# Editing an antibody Fv against Puccinia Sen15

The target is a tRNA-splicing endonuclease subunit Sen15 domain-containing protein from Puccinia, possibly a single domain of it.

Target sequence: MSEETNERTLREAADEVPAQAASLLHAFSDLTAAQGWKHVKVQTFPTGRPSPSRLAILRGTPSPSGGERIVYPMSLHQPTNFQTLSEIFPAIGLGPGSKVLLAIVSSDSSIVYYELSEGIVSPKEVPE

Starting heavy (HC) and light (LC) chains, each numbered sequentially: VH: QVQLQQPGAELVKPGASVKLSCKASGYNFTYFPMHWVKQRPGHGLEWIGEINPYRGRTNYNEKIQKKATLTADKSSSTAFMQLSSLTSEDSAVYYCARIIKVSYDVVWGAGTTVTVSS VL: DILLTQSPAILSVSPGERVSFSCRASQSKFIEVHWYQQRTNGSPRLLIKYNDELESGIPSRFSGSGSGTDFTLSINSVESEDIANYYCQQVNYFPFTFGSGTKLEIK

In silico complex, binder last:
């Protein structure tokens, strides 16, 4: 996928997830430009709920020998309750024991990554 | 090996109900939504809905009459679709499918042929 | 709802010809399509996912392309085993929808 096509696809996805739009764009840039992840792809899914009605994730490969990882971008001040976090797995088709990285983006655009498993959240700098 | 087992056929009378089963094996049943799809003879594929067995959450195609009720039994790794008030329009093959949306990894059952006849 | 319209309804070609299947979405939204083959009395078989990703185990004569509202499945050299119905599907918006279908016939 060309850089121009990736830019258009990323903006189309961001338009559909206004609550995640800024964090999605910042996380995409961090993963591709700063962290050197390969084959980073944005995806959006319906939640089956009225708010939010959609969510976005990033998937990509941190290293050539590593498996693909899933990243859920969100802002630091975004309201998040336990029910919202527990729905990430069903909405994207992953179950307990699967791991999702939270990319928490603060107002100064800094990003902290946390590993989320069902019921457990662990801090991480950058996943490998 | 991931497999979805469905009974081959169900013969039912108009006005009755039928409960179709889809038994999953080869993966953790509670991790992924199960989808149901209808195909009438000579017609295309029509999405009915999905159920996530983890918490029993469902999403239905509202344009297809609310004829179907989706349930799941975690202990038997079996998804169910109950069809009620059957008419000839309900005669079709009904598939279950496990669709992992992130990777679009899919497995289809062989389908159950439902025949609604007096 | 996002309607997927496939054209033509029937394609009739000779063995070895290149064929293309069209799928058009009713709305200009962010969607990606998945392509299925269904032989008579068979379950749907995934060919292409996310517009252009060839599914593992599918012959390389199958390919996909497109974005926006227009999507294409292609077979670069049709074989007799390719006689089937072909469907596109989207899972980006509820209700999930399948295309109207195109039947491939071999002369």
């Amino acid at each position: 996928m060309s850089e121009e096509t990736n830019e258009r696809t990323l903006r189309e996805a961001a338009d559909e997830v206004p609550a995640q739009a800024a964090s999605l764009l910042h996380a995409f840039s961090d993963l591709t430009a700063a962290q050197g992840w390969k084959h980073v792809k944005v995806q959006t899914f319906p939640t089956g709920r009225p708010s939010p009605s959609r969510l976005a994730i990033l998937r990509g490969t941190p290293s050539p020998s590593g498996g693909e990882r899933i990243v859920y971008p969100m802002s630091l001040h975004q309201p998040t309750n336990f029910q919202t976090l527990s729905e990430i797995f069903p909405a994207i088709g992953l179950g307990p024991g699967s791991k999702v990285l939270l990319a928490i983006v603060s107002s100064d655009s800094s990003i902290v990554y946390y590993e989320l498993s069902e019921g457990i959240v662990s801090p991480k700098e950058v996943p490998e | 090996q991931v497999q979805l087992q469905q009974p081959g056929a169900e013969l039912v009378k108009p006005g009755a109900s039928v409960k179709l089963s889809c038994k999953a094996s080869g993966y953790n049943f509670t991790y992924f939504p199960m989808h149901w799809v209808k195909q009438r003879p000579g017609h295309g594929l029509e999405w009915i809905g999905e159920i996530n067995p983890y918490r029993g959450r469902t999403n239905y195609n509202e344009k297809i009459q609310k004829k179907a009720t989706l349930t799941a039994d975690k202990s038997s790794s079996t998804a169910f679709m109950q069809l009620s008030s059957l008419t000839s329009e309900d005669s079709a093959v009904y598939y279950c499918a496990r669709i992992i949306k992130v990777s679009y990894d899919v497995v289809w059952g062989a389908g159950t042929t439902v025949t609604v006849s007096s | 709802d996002i309607l997927l319209t496939q054209s033509p309804a029937i394609l009739s070609v000779s063995p070895g010809e290149r064929v293309s299947f069209s799928c058009r979405a009713s709305q200009s939204k962010f969607i990606e399509v998945h392509w299925y083959q269904q032989r008579t009395n068979g379950s749907p078989r995934l060919l292409i996912k996310y517009n252009d990703e060839l599914e593992s185990g599918i012959p390389s004569r199958f390919s996909g392309s497109g974005s926006g509202t227009d999507f294409t499945l292609s077979i670069n050299s049709v074989e007799s085993e390719d006689i089937a119905n072909y469907y596109c599907q989207q899972v980006n918006y509820f209700p999930f929808t399948f295309g109207s279908g195109t039947k491939l016939e071999i002369k």

All structures and binding effects described here are computed, and none is measured.

## LC CDR3 and CDR2

Does LC V91S improve binding to the target?

Result: Yes, predicted binding improves, and the edit enters the working design. Both valine and the smaller, polar serine only graze target Pro46. Elsewhere, HC Val102 gains packing against target Ile57, while LC Tyr50 loses its hydrogen bond to target Gln43 and LC Phe96 leaves Pro46. These shifts do not clearly explain the gain.

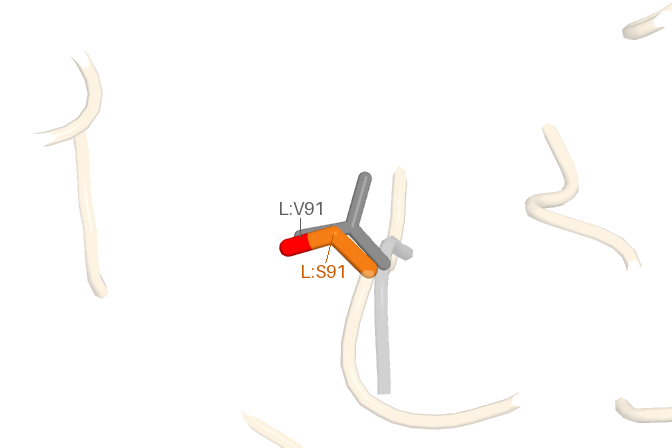
LC V91S, with the old side chain gray and the new one orange; target residues, blue in close-ups, are too distant to appear here. Throughout, dashed lines are the polar contacts of just the one model drawn; the discussion ignores those that don't recur across predictions.

In your view, does LC E53P make the binder stick better?

Result: No, predicted binding stays roughly where it was, and the working design keeps Glu53. The glutamate forms salt bridges with target Lys41 and Arg59, whereas proline makes no lasting contact. Those bridges appear dispensable, perhaps because pairing charges barely repays the cost of taking them out of water.

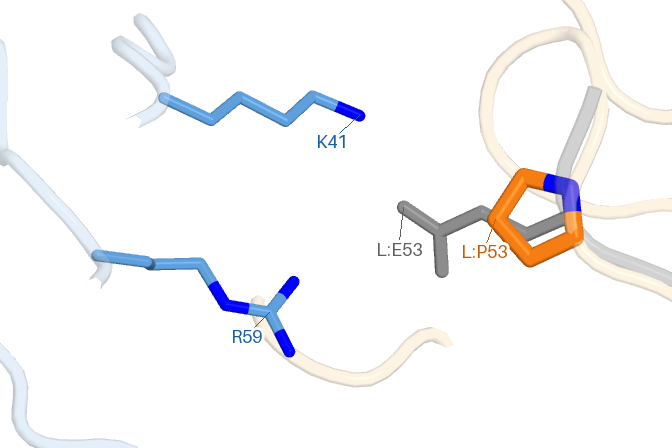
LC E53P with target Lys41 and Arg59.

## HC CDR3 and CDR2

After HC I100W, does the binder hold the target more or less tightly?

Result: Less tightly, the model suggests, so Ile100 stays. Isoleucine only brushes target Ile92 and Gly93, while tryptophan rests against target Leu94. However, HC Val102 loses its backbone-to-backbone hydrogen bond with Ile92, and LC Phe30 loses contact with target Val42. The bulky ring may displace the loop, costing more than its new contact provides.

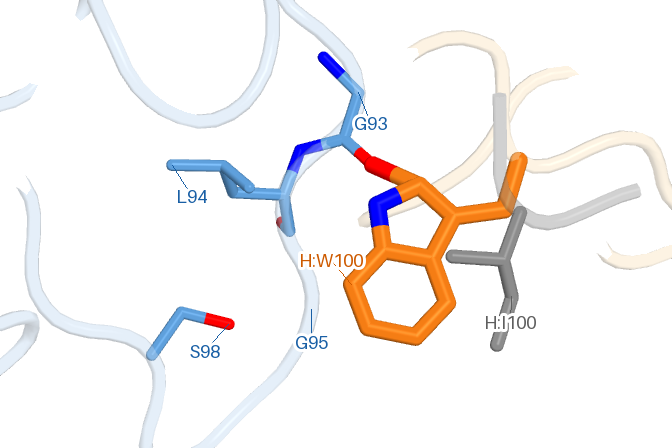
HC I100W with target Gly93, Leu94, Gly95 and Ser98.

If we make HC Y54F, do we lose affinity?

Result: No, predicted affinity is about the same, and the edit is set aside. In this model Tyr54 just reaches target Pro123, and phenylalanine has no stable partner. A hydrogen bond appears elsewhere, between LC Ser67 and target Arg8. The tyrosine hydroxyl seems to contribute little in this candidate's setting.

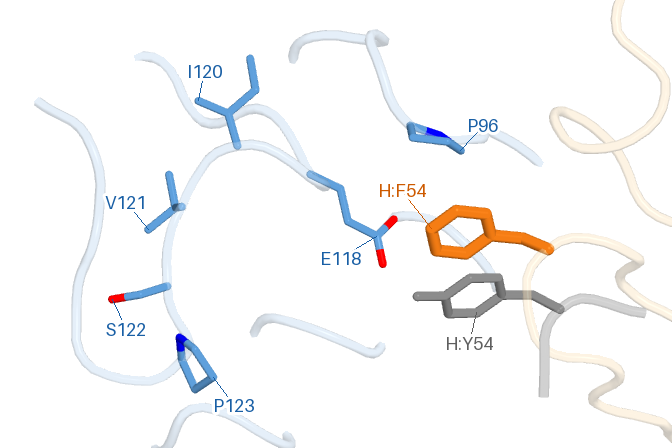
HC Y54F with target residues including Pro96, Glu118 and Pro123.

## Around target Arg54 and Arg49

What's the verdict on LC Y93E?

Result: Neutral by prediction, so Tyr93 remains. Tyrosine hydrogen-bonds to target Glu16 and lies against target Arg54. Glutamate makes only glancing contact with Arg54 and target Pro46, forming no salt bridge despite the nearby positive charge. LC Asn92 gains a hydrogen bond to Arg54, while LC Phe30 loses packing on target Thr9, Val42 and Thr44. These losses have surprisingly little effect.

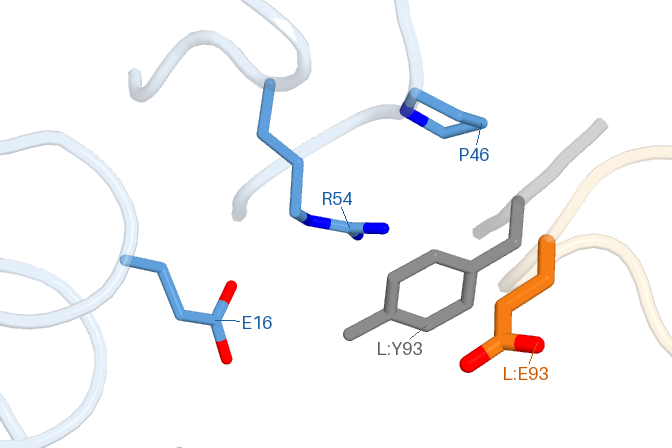
LC Y93E with target Glu16, Pro46 and Arg54.

Does HC R57N help, hurt or make no difference?

Result: It makes little computed difference and is not kept. Arginine hydrogen-bonds to the backbone of target Thr47 and lies against target Arg49, putting two positive charges close together. The shorter, uncharged asparagine has no steady contact. Relief from repulsion may offset the lost interactions.

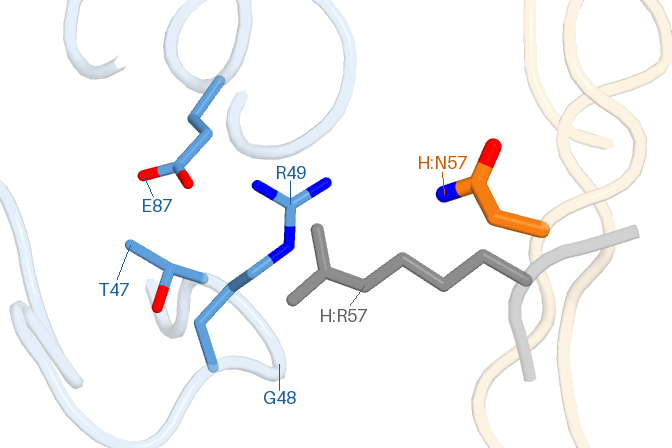
HC R57N with target Thr47, Gly48, Arg49 and Glu87.

Does combining HC R57D with LC E53L, N92D and F94G improve binding?

Result: No, predicted binding is far worse, and all four are discarded. The model cannot place this candidate reliably, so its contacts are unknown. Beforehand, HC Arg57 meets target Thr47 and Arg49, and LC Glu53 pairs with target Lys41 and Arg59. LC Asn92 hydrogen-bonds to target Thr44 and Arg54, and LC Phe94 covers target Pro46 and Gly48. Glycine removes that ring, and aspartate lacks asparagine's side-chain hydrogen-bond donor. Either could matter, but no edit can be singled out.

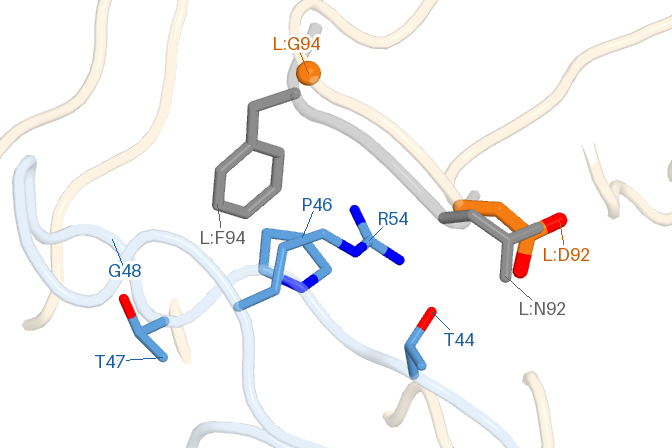
LC N92D and F94G with target Thr44, Pro46, Thr47, Gly48 and Arg54.

## The two CDR3 loops

Would you expect HC S103Y to make the binder stick better?

Result: Yes, computed binding improves, and Tyr103 joins the working design. Serine has no steady partner, whereas the longer aromatic side chain reaches target Ile70. HC Lys101 gains a hydrogen bond to the target Pro90 backbone and contact with target Gly93, and LC Asn92 adds a hydrogen bond to target Thr44. Covering the hydrophobic Ile70 plausibly helps, even though HC Phe32 leaves Gly93 and HC Val102 leaves target Ile57.

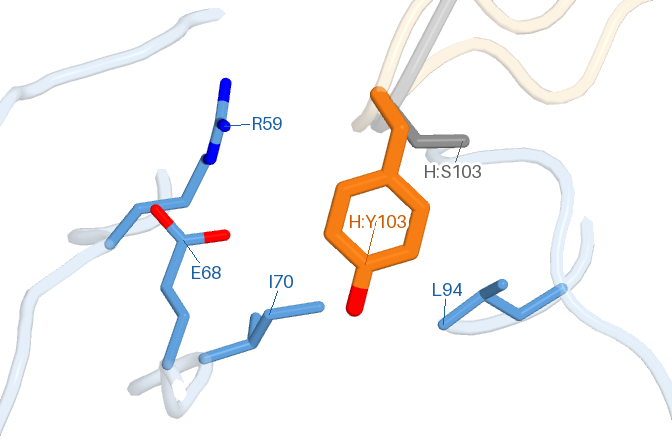
HC S103Y with target Arg59, Glu68, Ile70 and Leu94.

After LC Y93H, is the target held more or less tightly?

Result: Apparently neither, as predicted binding is about level, and the working design is unchanged. Histidine still lies against target Arg54 and hydrogen-bonds to it in place of target Glu16. The backbone of LC Phe30 picks up a bond to Glu16. This looks like an even exchange of polar partners.

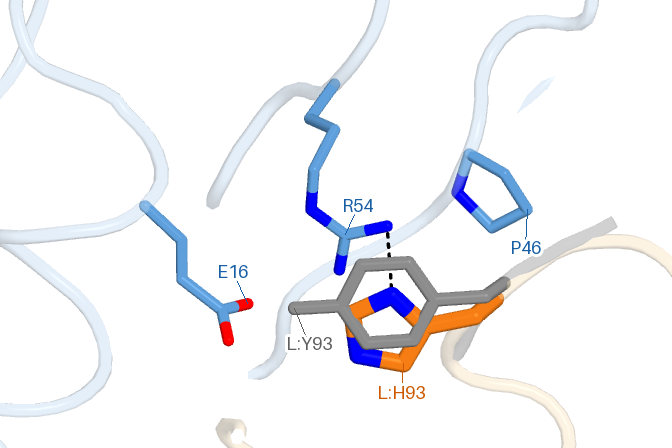
LC Y93H with target Glu16, Pro46 and Arg54.

## HC CDR1 and other loops

If we make HC Y31Q, R57K and Y103L together with LC N92D, do we lose affinity?

Result: Yes, predicted affinity falls sharply, and none is adopted. HC Gln31 keeps tyrosine's contacts with target Gly95 and trades packing on target Pro96 for a hydrogen bond to target Ser98. HC Lys57 loses contact with target Arg49. HC Leu103 leaves target Ile70 and merely skims target Arg59 and Glu68. LC Asp92 keeps its backbone bond to target Arg54 but loses the bonds to target Thr44.

HC Lys101 also loses its hydrogen bonds to target Pro90 and Ile92 and its contact with target Gly93. Both CDR3 loops seem loosened. LC N92D appears in the earlier four-edit candidate too, which makes it suspect without isolating its effect.

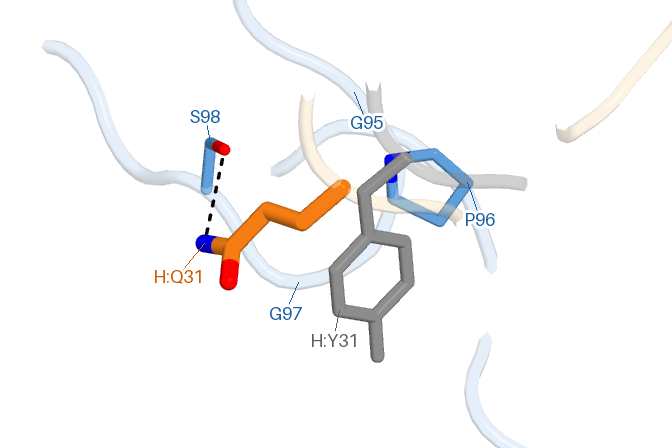
HC Y31Q with target Gly95, Pro96, Gly97 and Ser98.

What's the verdict on HC Y31N?

Result: Neutral in the prediction, so Tyr31 stays. Asparagine keeps the backbone-to-backbone bond with target Gly95 and the packing on target Pro96. It gives up packing on Gly95 but adds a hydrogen bond to the Pro96 backbone, while HC Arg57 gains contact with target Pro90. A small polar residue seems to serve as well as the ring.

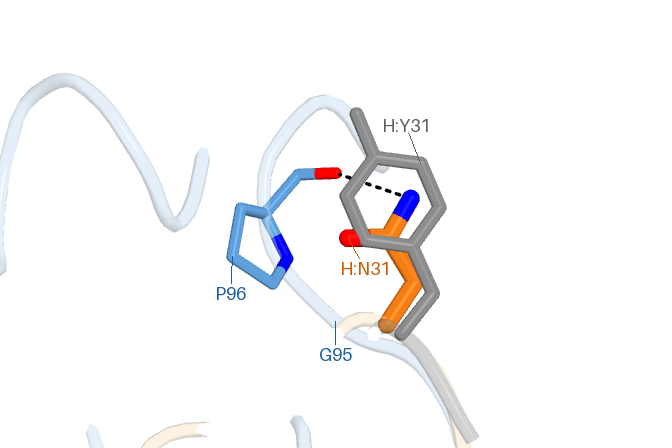
HC Y31N with target Gly95 and Pro96.

How does HC F32V rate: helpful, harmful or neutral?

Result: Neutral, as modelled, and it is not carried forward. Phenylalanine rests on target Leu94, whereas the shorter valine only grazes target Gly93. HC Tyr103 takes up contact with Leu94, which may compensate. HC Tyr31, Pro33 and Lys101 lose interactions with target Gly95, Gly93 and Pro90 respectively, at little apparent cost.

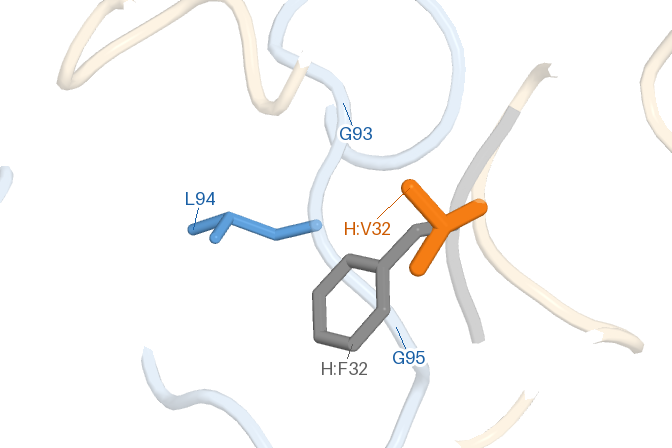
HC F32V with target Gly93, Leu94 and Gly95.

Does combining HC Y31N, F32Y and N52I with LC Y93H improve binding?

Result: Yes, predicted binding improves, and all four enter the working design. HC Asn31 bonds to the target Pro96 backbone but gives up target Gly95, and HC Tyr32 keeps the ring contact with target Leu94. HC Ile52 sets a hydrophobic side chain against target Pro90, which asparagine hardly reached. LC His93 again bonds to target Arg54 in place of Glu16.

HC Tyr54 now hydrogen-bonds to the Leu94 backbone and packs against target Gly95 and Glu118. HC Lys101 loses its bond to Pro90, and LC Asn92 loses one to target Thr44. Since Y31N and Y93H are each neutral alone, the gain may come from F32Y, N52I or the combination.

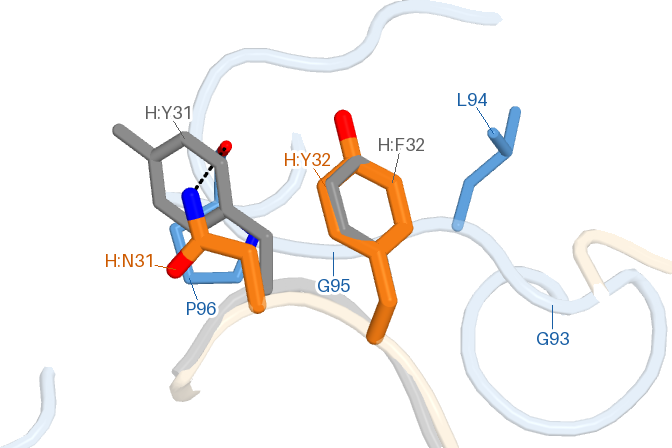
HC Y31N and F32Y with target Gly93, Leu94, Gly95 and Pro96.

## Around target Arg54 and Gln43

Do you think the reversal LC H93Y makes the binder stick better?

Result: No, predicted binding stays roughly where it was, so His93 is retained. Tyrosine switches the hydrogen bond from target Arg54 back to target Glu16 and still lies against Arg54. LC Asn92 regains a bond to target Thr44, while LC Phe30 loses contact with target Gln43. The preceding gain evidently does not depend on histidine.

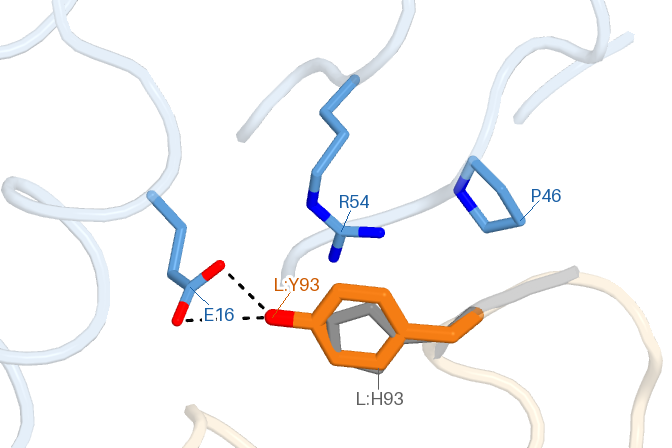
LC H93Y with target Glu16, Pro46 and Arg54.

After LC Y50W, is binding tighter or looser?

Result: Neither, by prediction, and Tyr50 remains. Tyrosine both hydrogen-bonds to and packs against target Gln43. Tryptophan drops the bond, but its broader ring also reaches target Lys41, and HC Lys101 regains its bond to the target Pro90 backbone. The gains and the loss may cancel.

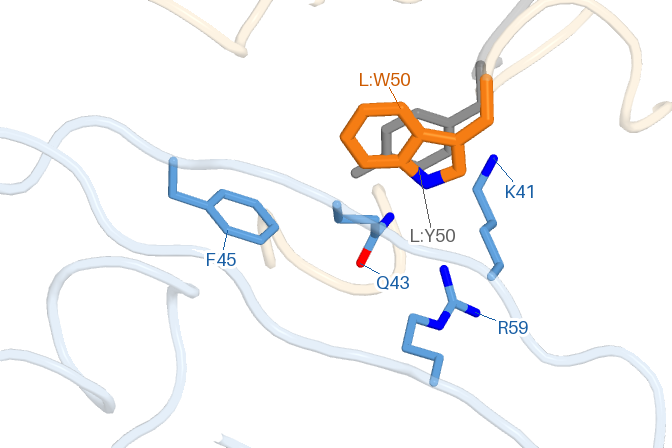
LC Y50W with target Lys41, Gln43, Phe45 and Arg59.

## The whole interface

The best design carries HC Y31N, F32Y, N52I and S103Y, plus LC V91S and Y93H. Its interface is modelled with confidence, and it is predicted to bind far better than the starting design.

Its sequence: VH: QVQLQQPGAELVKPGASVKLSCKASGYNFTNYPMHWVKQRPGHGLEWIGEIIPYRGRTNYNEKIQKKATLTADKSSSTAFMQLSSLTSEDSAVYYCARIIKVYYDVVWGAGTTVTVSS VL: DILLTQSPAILSVSPGERVSFSCRASQSKFIEVHWYQQRTNGSPRLLIKYNDELESGIPSRFSGSGSGTDFTLSINSVESEDIANYYCQQSNHFPFTFGSGTKLEIK

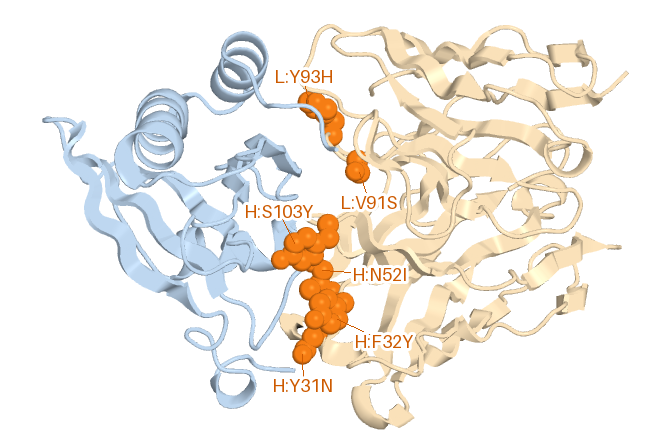
The final complex, with the target pale blue, the binder pale orange and side chains that differ from the start shown as orange spheres.

What does this target want from a binder?

The predictions favor an HC CDR3 seated on the hydrophobic patch of target Phe45, Ile70, Ile92 and Leu94. HC Val102 fills this patch, and it and HC Lys101 make backbone hydrogen bonds to Ile92. Tyrosine is preferred over serine at HC 103, where it reaches Ile70. The best model also has hydrophobic HC Ile52 on target Pro90, HC Tyr32 on Leu94, and HC Tyr54 and Arg55 engaging target Glu118, though their separate contributions in this design are untested.

On the LC, the predictions favor serine over valine at position 91. The modelled interface also uses aromatic Phe30 against the target helix around Glu12, aromatic Phe94 over target Pro46 and Gly48, Asn92's amide at the target Thr44 backbone, and acidic Glu32 opposite target Lys41. HC 31, 32 and 57 and LC 50, 53 and 93 each tolerate the single edits tried, so not every salt bridge or hydrogen bond is essential.

The predictions argue against bulky tryptophan at HC 100, and against combinations that strip LC Asn92's amide along with the ring of LC Phe94 or HC Tyr103.